User: What chemical problem does this site on the papillomavirus protein E6 pose?

Model: It mixes oily side chains with charged groups and exposed loop backbone, so a binder must cover the nonpolar parts without stranding polar atoms from their hydrogen-bonding partners. All structures and outcomes here are model predictions, plausible but not measured.

User: The target is: MEPVYSIPALCRLCRVTIDRLHLPCLFCHNVLSLGDLYSFMFKDLNVVIRGYRLFACCVNCLLISANYEMQQYYQCTANASTVQCLTRKSLLFLYVRCDVCMKPLSATEKFDCLTKNDEMHLVRSIWRGTCRLCRKK

The starting minibinder is: MRELTPEERRYVAFYRRAFRMARRMGMGDEQLEALLEKIERGEPLTPEEEALFDYLVLFVPRHPQ

Predicted structure:
Amino acid sequence: MEPVYSIPALCRLCRVTIDRLHLPCLFCHNVLSLGDLYSFMFKDLNVVIRGYRLFACCVNCLLISANYEMQQYYQCTANASTVQCLTRKSLLFLYVRCDVCMKPLSATEKFDCLTKNDEMHLVRSIWRGTCRLCRKK
Amino acid sequence: MRELTPEERRYVAFYRRAFRMARRMGMGDEQLEALLEKIERGEPLTPEEEALFDYLVLFVPRHPQ
């Protein structure tokens, strides 16, 4: 039996559509809205098991925690080209999340970072860049 | 210190695979590895350690990019 770690897997196990899921947020304990559930799926986040309960994370708490992590666990800033030198890897082979919304960056978004030679941040050993949606803000 | 159930071992195996992949993709956290080792030994986590583990699990990649 495979562990249940995603919204789609949970929907399959319970034989329900996503709008029927009632998952509490790990931080605030409020039940996620449908918009929160779609955001959780879109950002490729993992369902957490604690005390025989399943938890997710609402959009608001995700953003608050991402900012808190930046403030407490910031390590360094480097331009995209320098990140490739430091890691000895192409950005295409690095797991990068957006600084603002925490969405994982696609290959195209990583290419944008290289083309513009964006500043990227290392926070708790995870590189962060800017996704296309947050770049327009 | 206790033996893990078969179900618990399956979850630990999944997290090990996910963390190994994360490390290969330049996403690593030494604290997360240490916490997973404690779980594998059957050593209880403190409430603070549990909270940190749960938070870090939210972000581990499930698939290569």

What does the binder mutation M27Q do?

Model: Binder M27, in a loop, rests against target Y95 and I126. The mutation is predicted to strengthen binding and is kept. Glutamine still lies against Y95 and adds a hydrogen bond to its backbone, which probably outweighs losing I126.

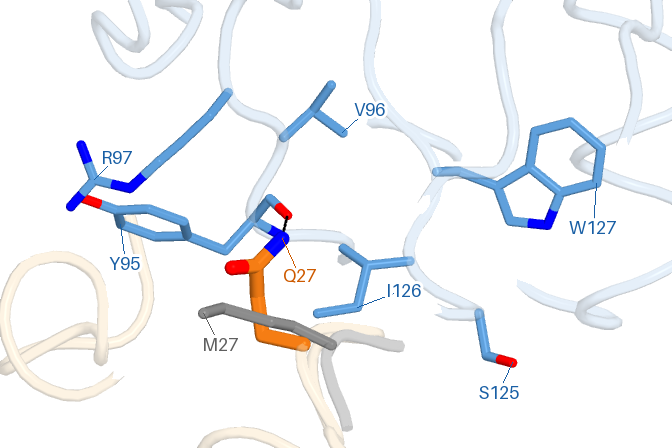
M27Q beside target Y95 and I126, with the old side chain gray, the new one orange and target residues blue. Dashes in these pictures mark polar contacts in a single prediction; only those that persist from model to model count as bonds in the text.

User: What about adding Y11D and A51F?

Model: Y11, in binder helix 1, touches target P3, while A51, in helix 3, has no steady partner. This candidate is computed to be favorable and becomes the best design so far. The binder shifts, D11 meets target R50 and hydrogen-bonds to the G51 backbone, and F51 settles against target F27, S65 and Y68. Covering that partly aromatic patch plausibly helps, though either mutation could be responsible.

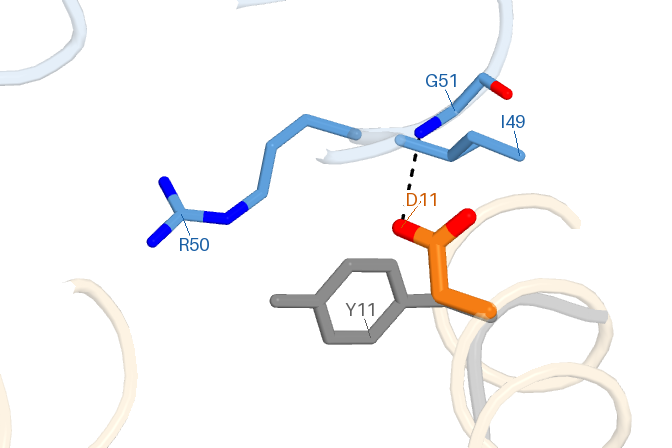
Y11D with target I49, R50 and G51, the old binder overlaid on the new pose.

User: And Y15I with F51H?

Model: Binder Y15 hydrogen-bonds to the backbone of target I49, and F51 covers the patch around target F27. The pair is predicted to weaken binding sharply and is dropped. Neither replacement finds a steady partner. Isoleucine lacks the hydroxyl, and histidine may be too small and polar.

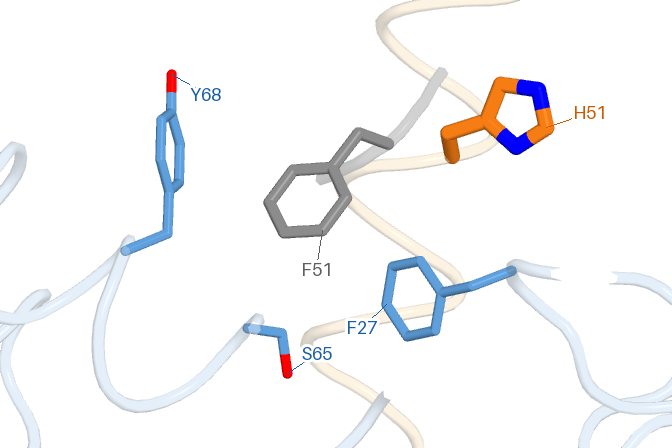
F51H with target F27, S65 and Y68.

User: Suppose Q27M comes with F51V?

Model: Binder Q27 now only grazes target Y95, and F51 still covers its patch. The candidate is predicted to destabilize the complex greatly. Methionine regains target Y95 and I126, but valine merely brushes target L26 and F27, suggesting too short a reach.

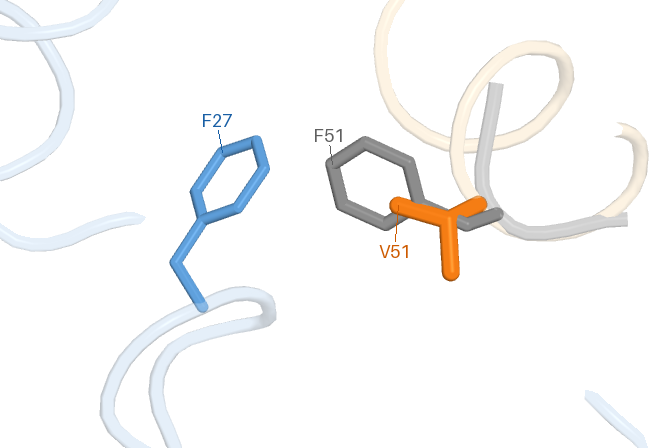
F51V with target F27, the old binder overlaid on the new pose.

User: How do R10A, D29E and E50Q fare?

Model: Binder R10 and E50 lack steady partners, while loop residue D29 forms a salt bridge with target R124. Together the mutations are predicted to stabilize the complex, giving a new best design so far. E29 keeps the bridge and also lies along target R124 and I126, Q50 touches target R50, and A10 stays free. Helix 1 shifts toward the target's N-terminus. Glutamate's extra length may help, but no mutation is isolated.

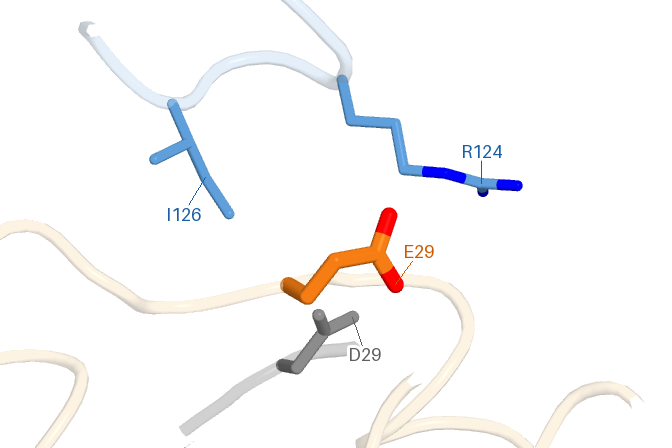
D29E with target R124 and I126.

User: What happens with F14Y, E29R and L56F?

Model: Binder F14 sits on target E2, P3 and V4, while E29 and L56 both contact target R124. The combination is computed to be highly unfavorable. Y14 gains hydrogen bonds to the target backbone at Y5 and V47, but R29 retains only I126, and F56 loses its contact. Replacing a salt bridge with a like charge is one likely cost.

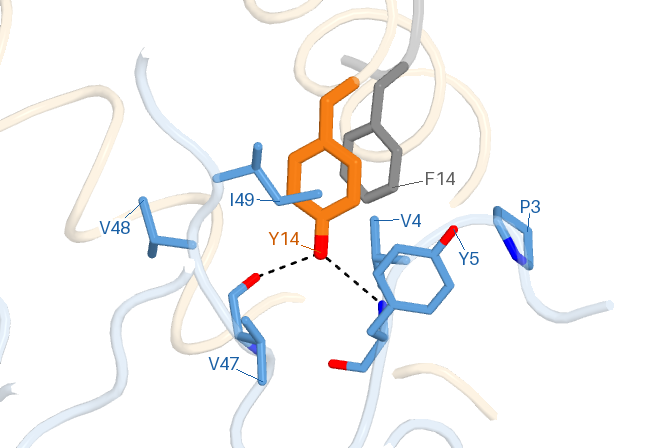
F14Y with target P3, V4, Y5 and V47 through I49, the old binder overlaid on the new pose.

User: And Q27V, D54Q and V60E?

Model: Binder Q27 hydrogen-bonds to the backbone of target Y95. D54 touches target L26 and V48 and pairs with R50, and the V60 backbone bonds to target N46. Binding is predicted to weaken severely. No reliable pose emerges, so the cause is uncertain, although valine cannot make glutamine's hydrogen bond and Q54 has no charge.

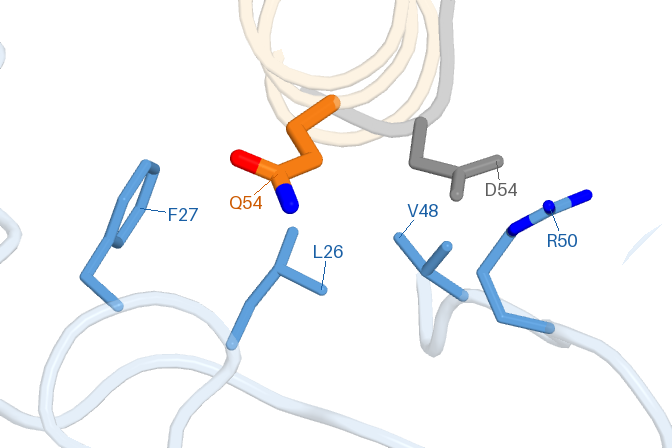
D54Q with target L26, F27, V48 and R50.

User: What do L52R and F59T do?

Model: Binder L52 skims target R124. F59, ending helix 3, nestles among target L45, L62, R97 and M102. This pair is predicted to destabilize the complex substantially. R52 forms a salt bridge with target E69 but approaches the positive R124. T59 keeps only M102 and a backbone bond to R97, probably leaving the pocket underfilled.

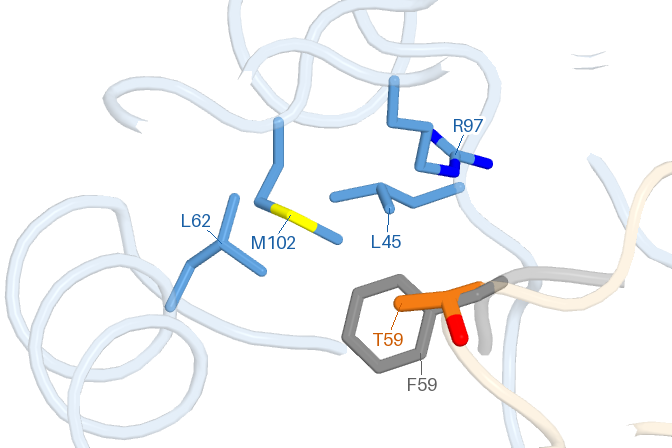
F59T with target L45, L62, R97 and M102.

User: How about Q31F, L52M and Q65L?

Model: Binder Q31, in helix 2, hydrogen-bonds to target R124, which L52 skims. Terminal Q65 touches target Y95 and bonds to K110. The candidate is computed to be unfavorable. M52 reaches target Y73 and L65 stays on Y95, but both hydrogen bonds vanish, suggesting that these charged partners prefer polar neighbors.

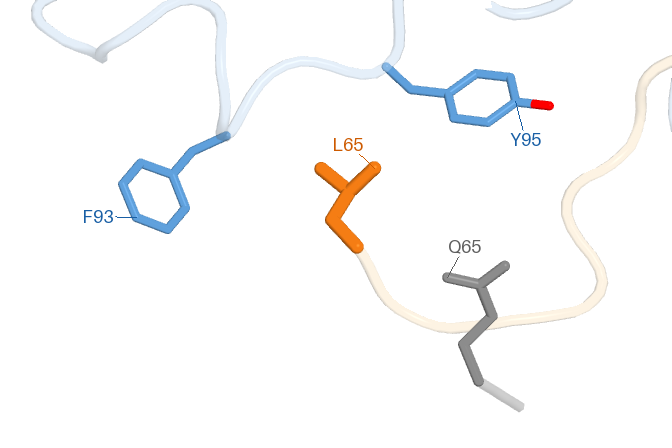
Q65L with target F93 and Y95, the old binder overlaid on the new pose.

User: What does F59W do alone?

Model: Binder F59 occupies the pocket lined by target L45 and L62. A large loss of binding strength is predicted. Tryptophan touches target R97, M102 and I126, but loses both leucines and the backbone bond. It seems too bulky to seat properly.

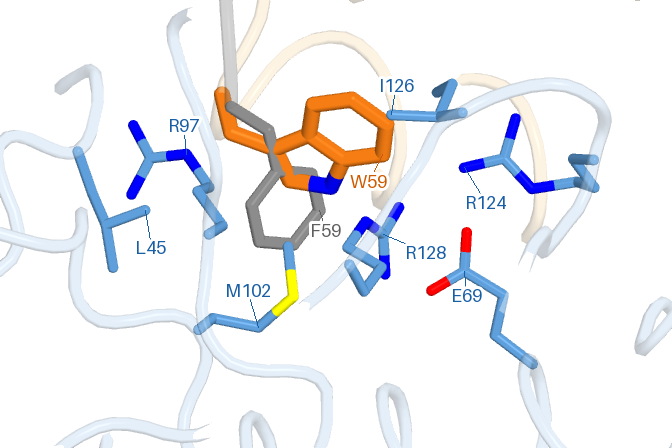
F59W with target L45, R97, M102, I126 and nearby residues.

User: And M25I with Q27L?

Model: Binder M25 and Q27 both lean on target Y95 and hydrogen-bond to its backbone. The mutations are predicted to weaken binding greatly. I25 meets target T87 instead, L27 has no steady partner, and binder E29 loses its salt bridge. This stretch apparently loses its hold on Y95.

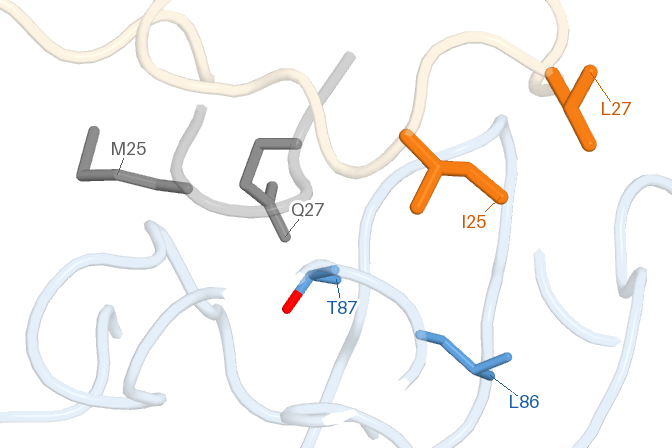
M25I and Q27L with target L86 and T87, the old binder overlaid on the new pose.

User: What comes of P61Y?

Model: P61, in the binder's tail, rests on target Y95. The swap is computed to be very unfavorable. Tyrosine moves to target V4, its backbone bonds to N46, and the pose shifts. Proline's rigidity may help hold the tail against Y95.

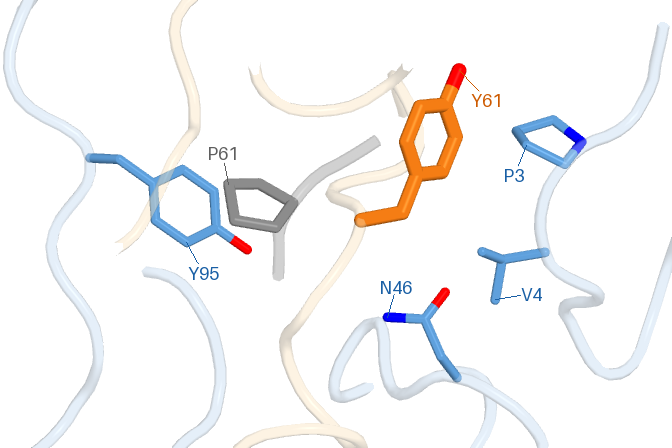
P61Y with target P3, V4, N46 and Y95.

User: What about G28P and F51A?

Model: Binder G28 grazes target I126, and F51 now lies on target L26 and F27. This candidate is predicted to destabilize the complex markedly. P28 touches target S125, A51 loses its partners, and binder E29 parts from target R124. Both a stiffened loop and the missing ring could contribute.

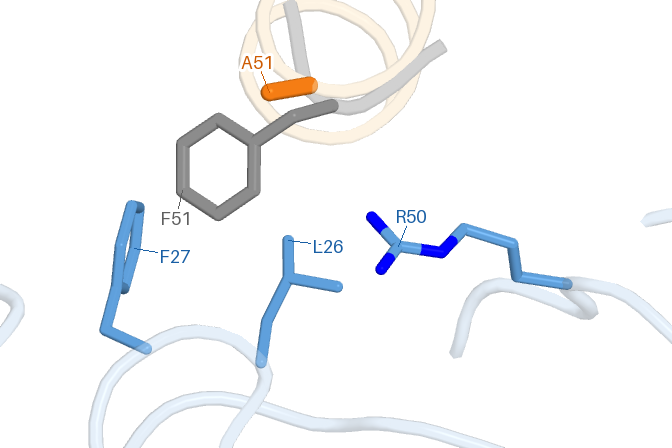
F51A with target L26, F27 and R50.

User: How does R62E fare?

Model: Binder R62 lies against target V4 and N46. Reversing its charge is predicted to weaken binding considerably. Glutamate hardly reaches N46, and the binder shifts. A shorter, negative side chain may be ill suited near target D44, which paired with R62 in the starting design.

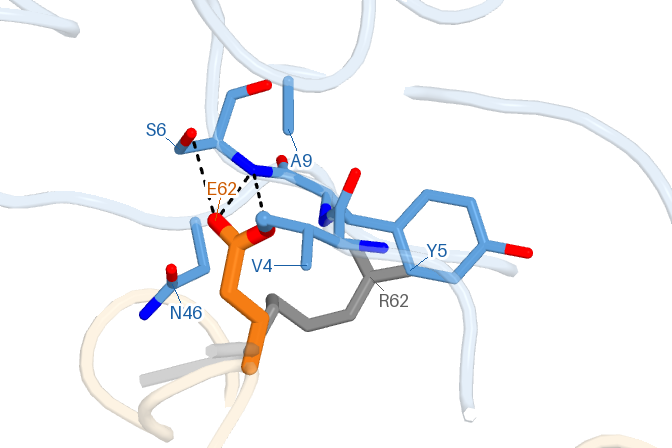
R62E with target V4, Y5, S6, A9 and N46, the old binder overlaid on the new pose.

User: And F51A by itself?

Model: The binder again gives up the ring resting on target L26 and F27. That is computed to be strongly unfavorable. Alanine makes no steady contact, so the ring itself appears important, consistent with the histidine and valine candidates.

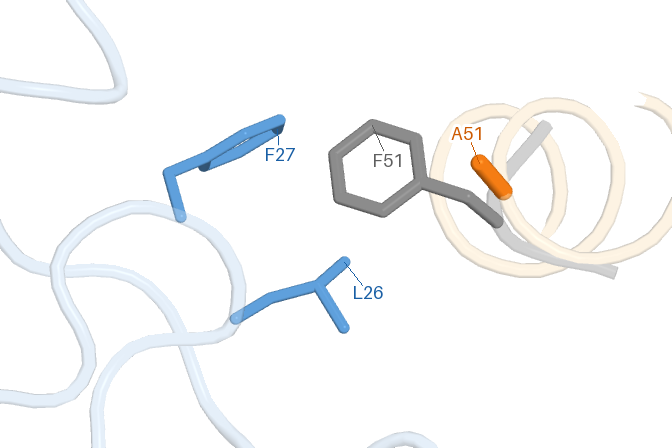
F51A with target L26 and F27.

User: What do F19I, Q27M and F59I do?

Model: Binder F19 has no steady partner, Q27 bonds to target Y95, and F59 fills its pocket. The set is predicted to destabilize the complex greatly. I19 remains free, M27 trades Y95 for target I126, and I59 loses target L45 and L62. As with threonine and tryptophan, the shape probably fits poorly, though the other mutations may share the cost.

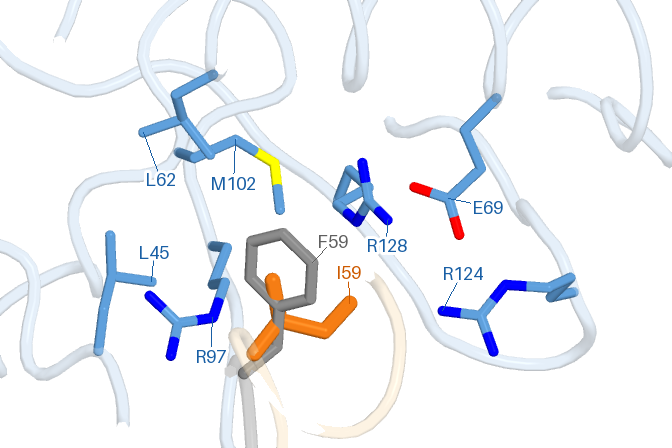
F59I with target L45, L62, R97, M102 and nearby residues.

User: Which design is best overall, and what does this target want?

Model: The best carries R10A, Y11D, M27Q, D29E, E50Q and A51F. It is predicted to bind far more strongly than the start, with a confidently modelled interface.

Its sequence is: MRELTPEERADVAFYRRAFRMARRMGQGEEQLEALLEKIERGEPLTPEEQFLFDYLVLFVPRHPQ

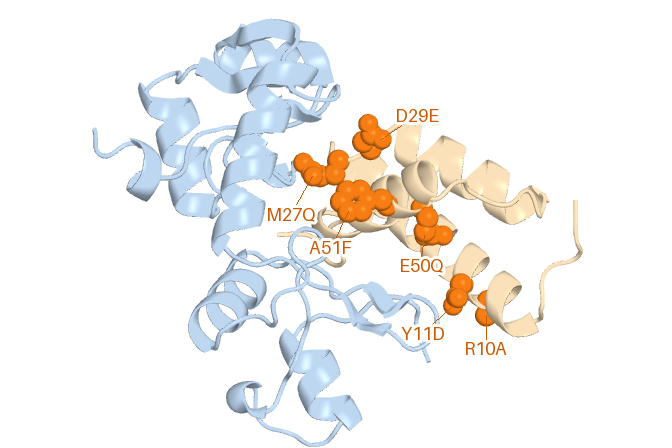
The final complex, with the target pale blue, the binder pale orange and mutated side chains as orange spheres.

The predictions favor phenylalanine at binder position 51, over target L26 and F27, and at 59, against target L45 and L62. They also favor glutamine at 27 for the target's Y95 backbone, proline at 61 for its ring, and arginine at 62 beside target N46, which the backbone of binder residues 57, 58 and 60 grips.

Less certainly, because these positions changed only in groups, they favor acids at binder 29 and 54 facing target R124 and R50, and hydrogen-bonding side chains at 31 and 65. They argue against shrinking either phenylalanine, enlarging 59, making 62 acidic, placing positive charge beside target R124, and trading hydrogen bonds for nonpolar bulk.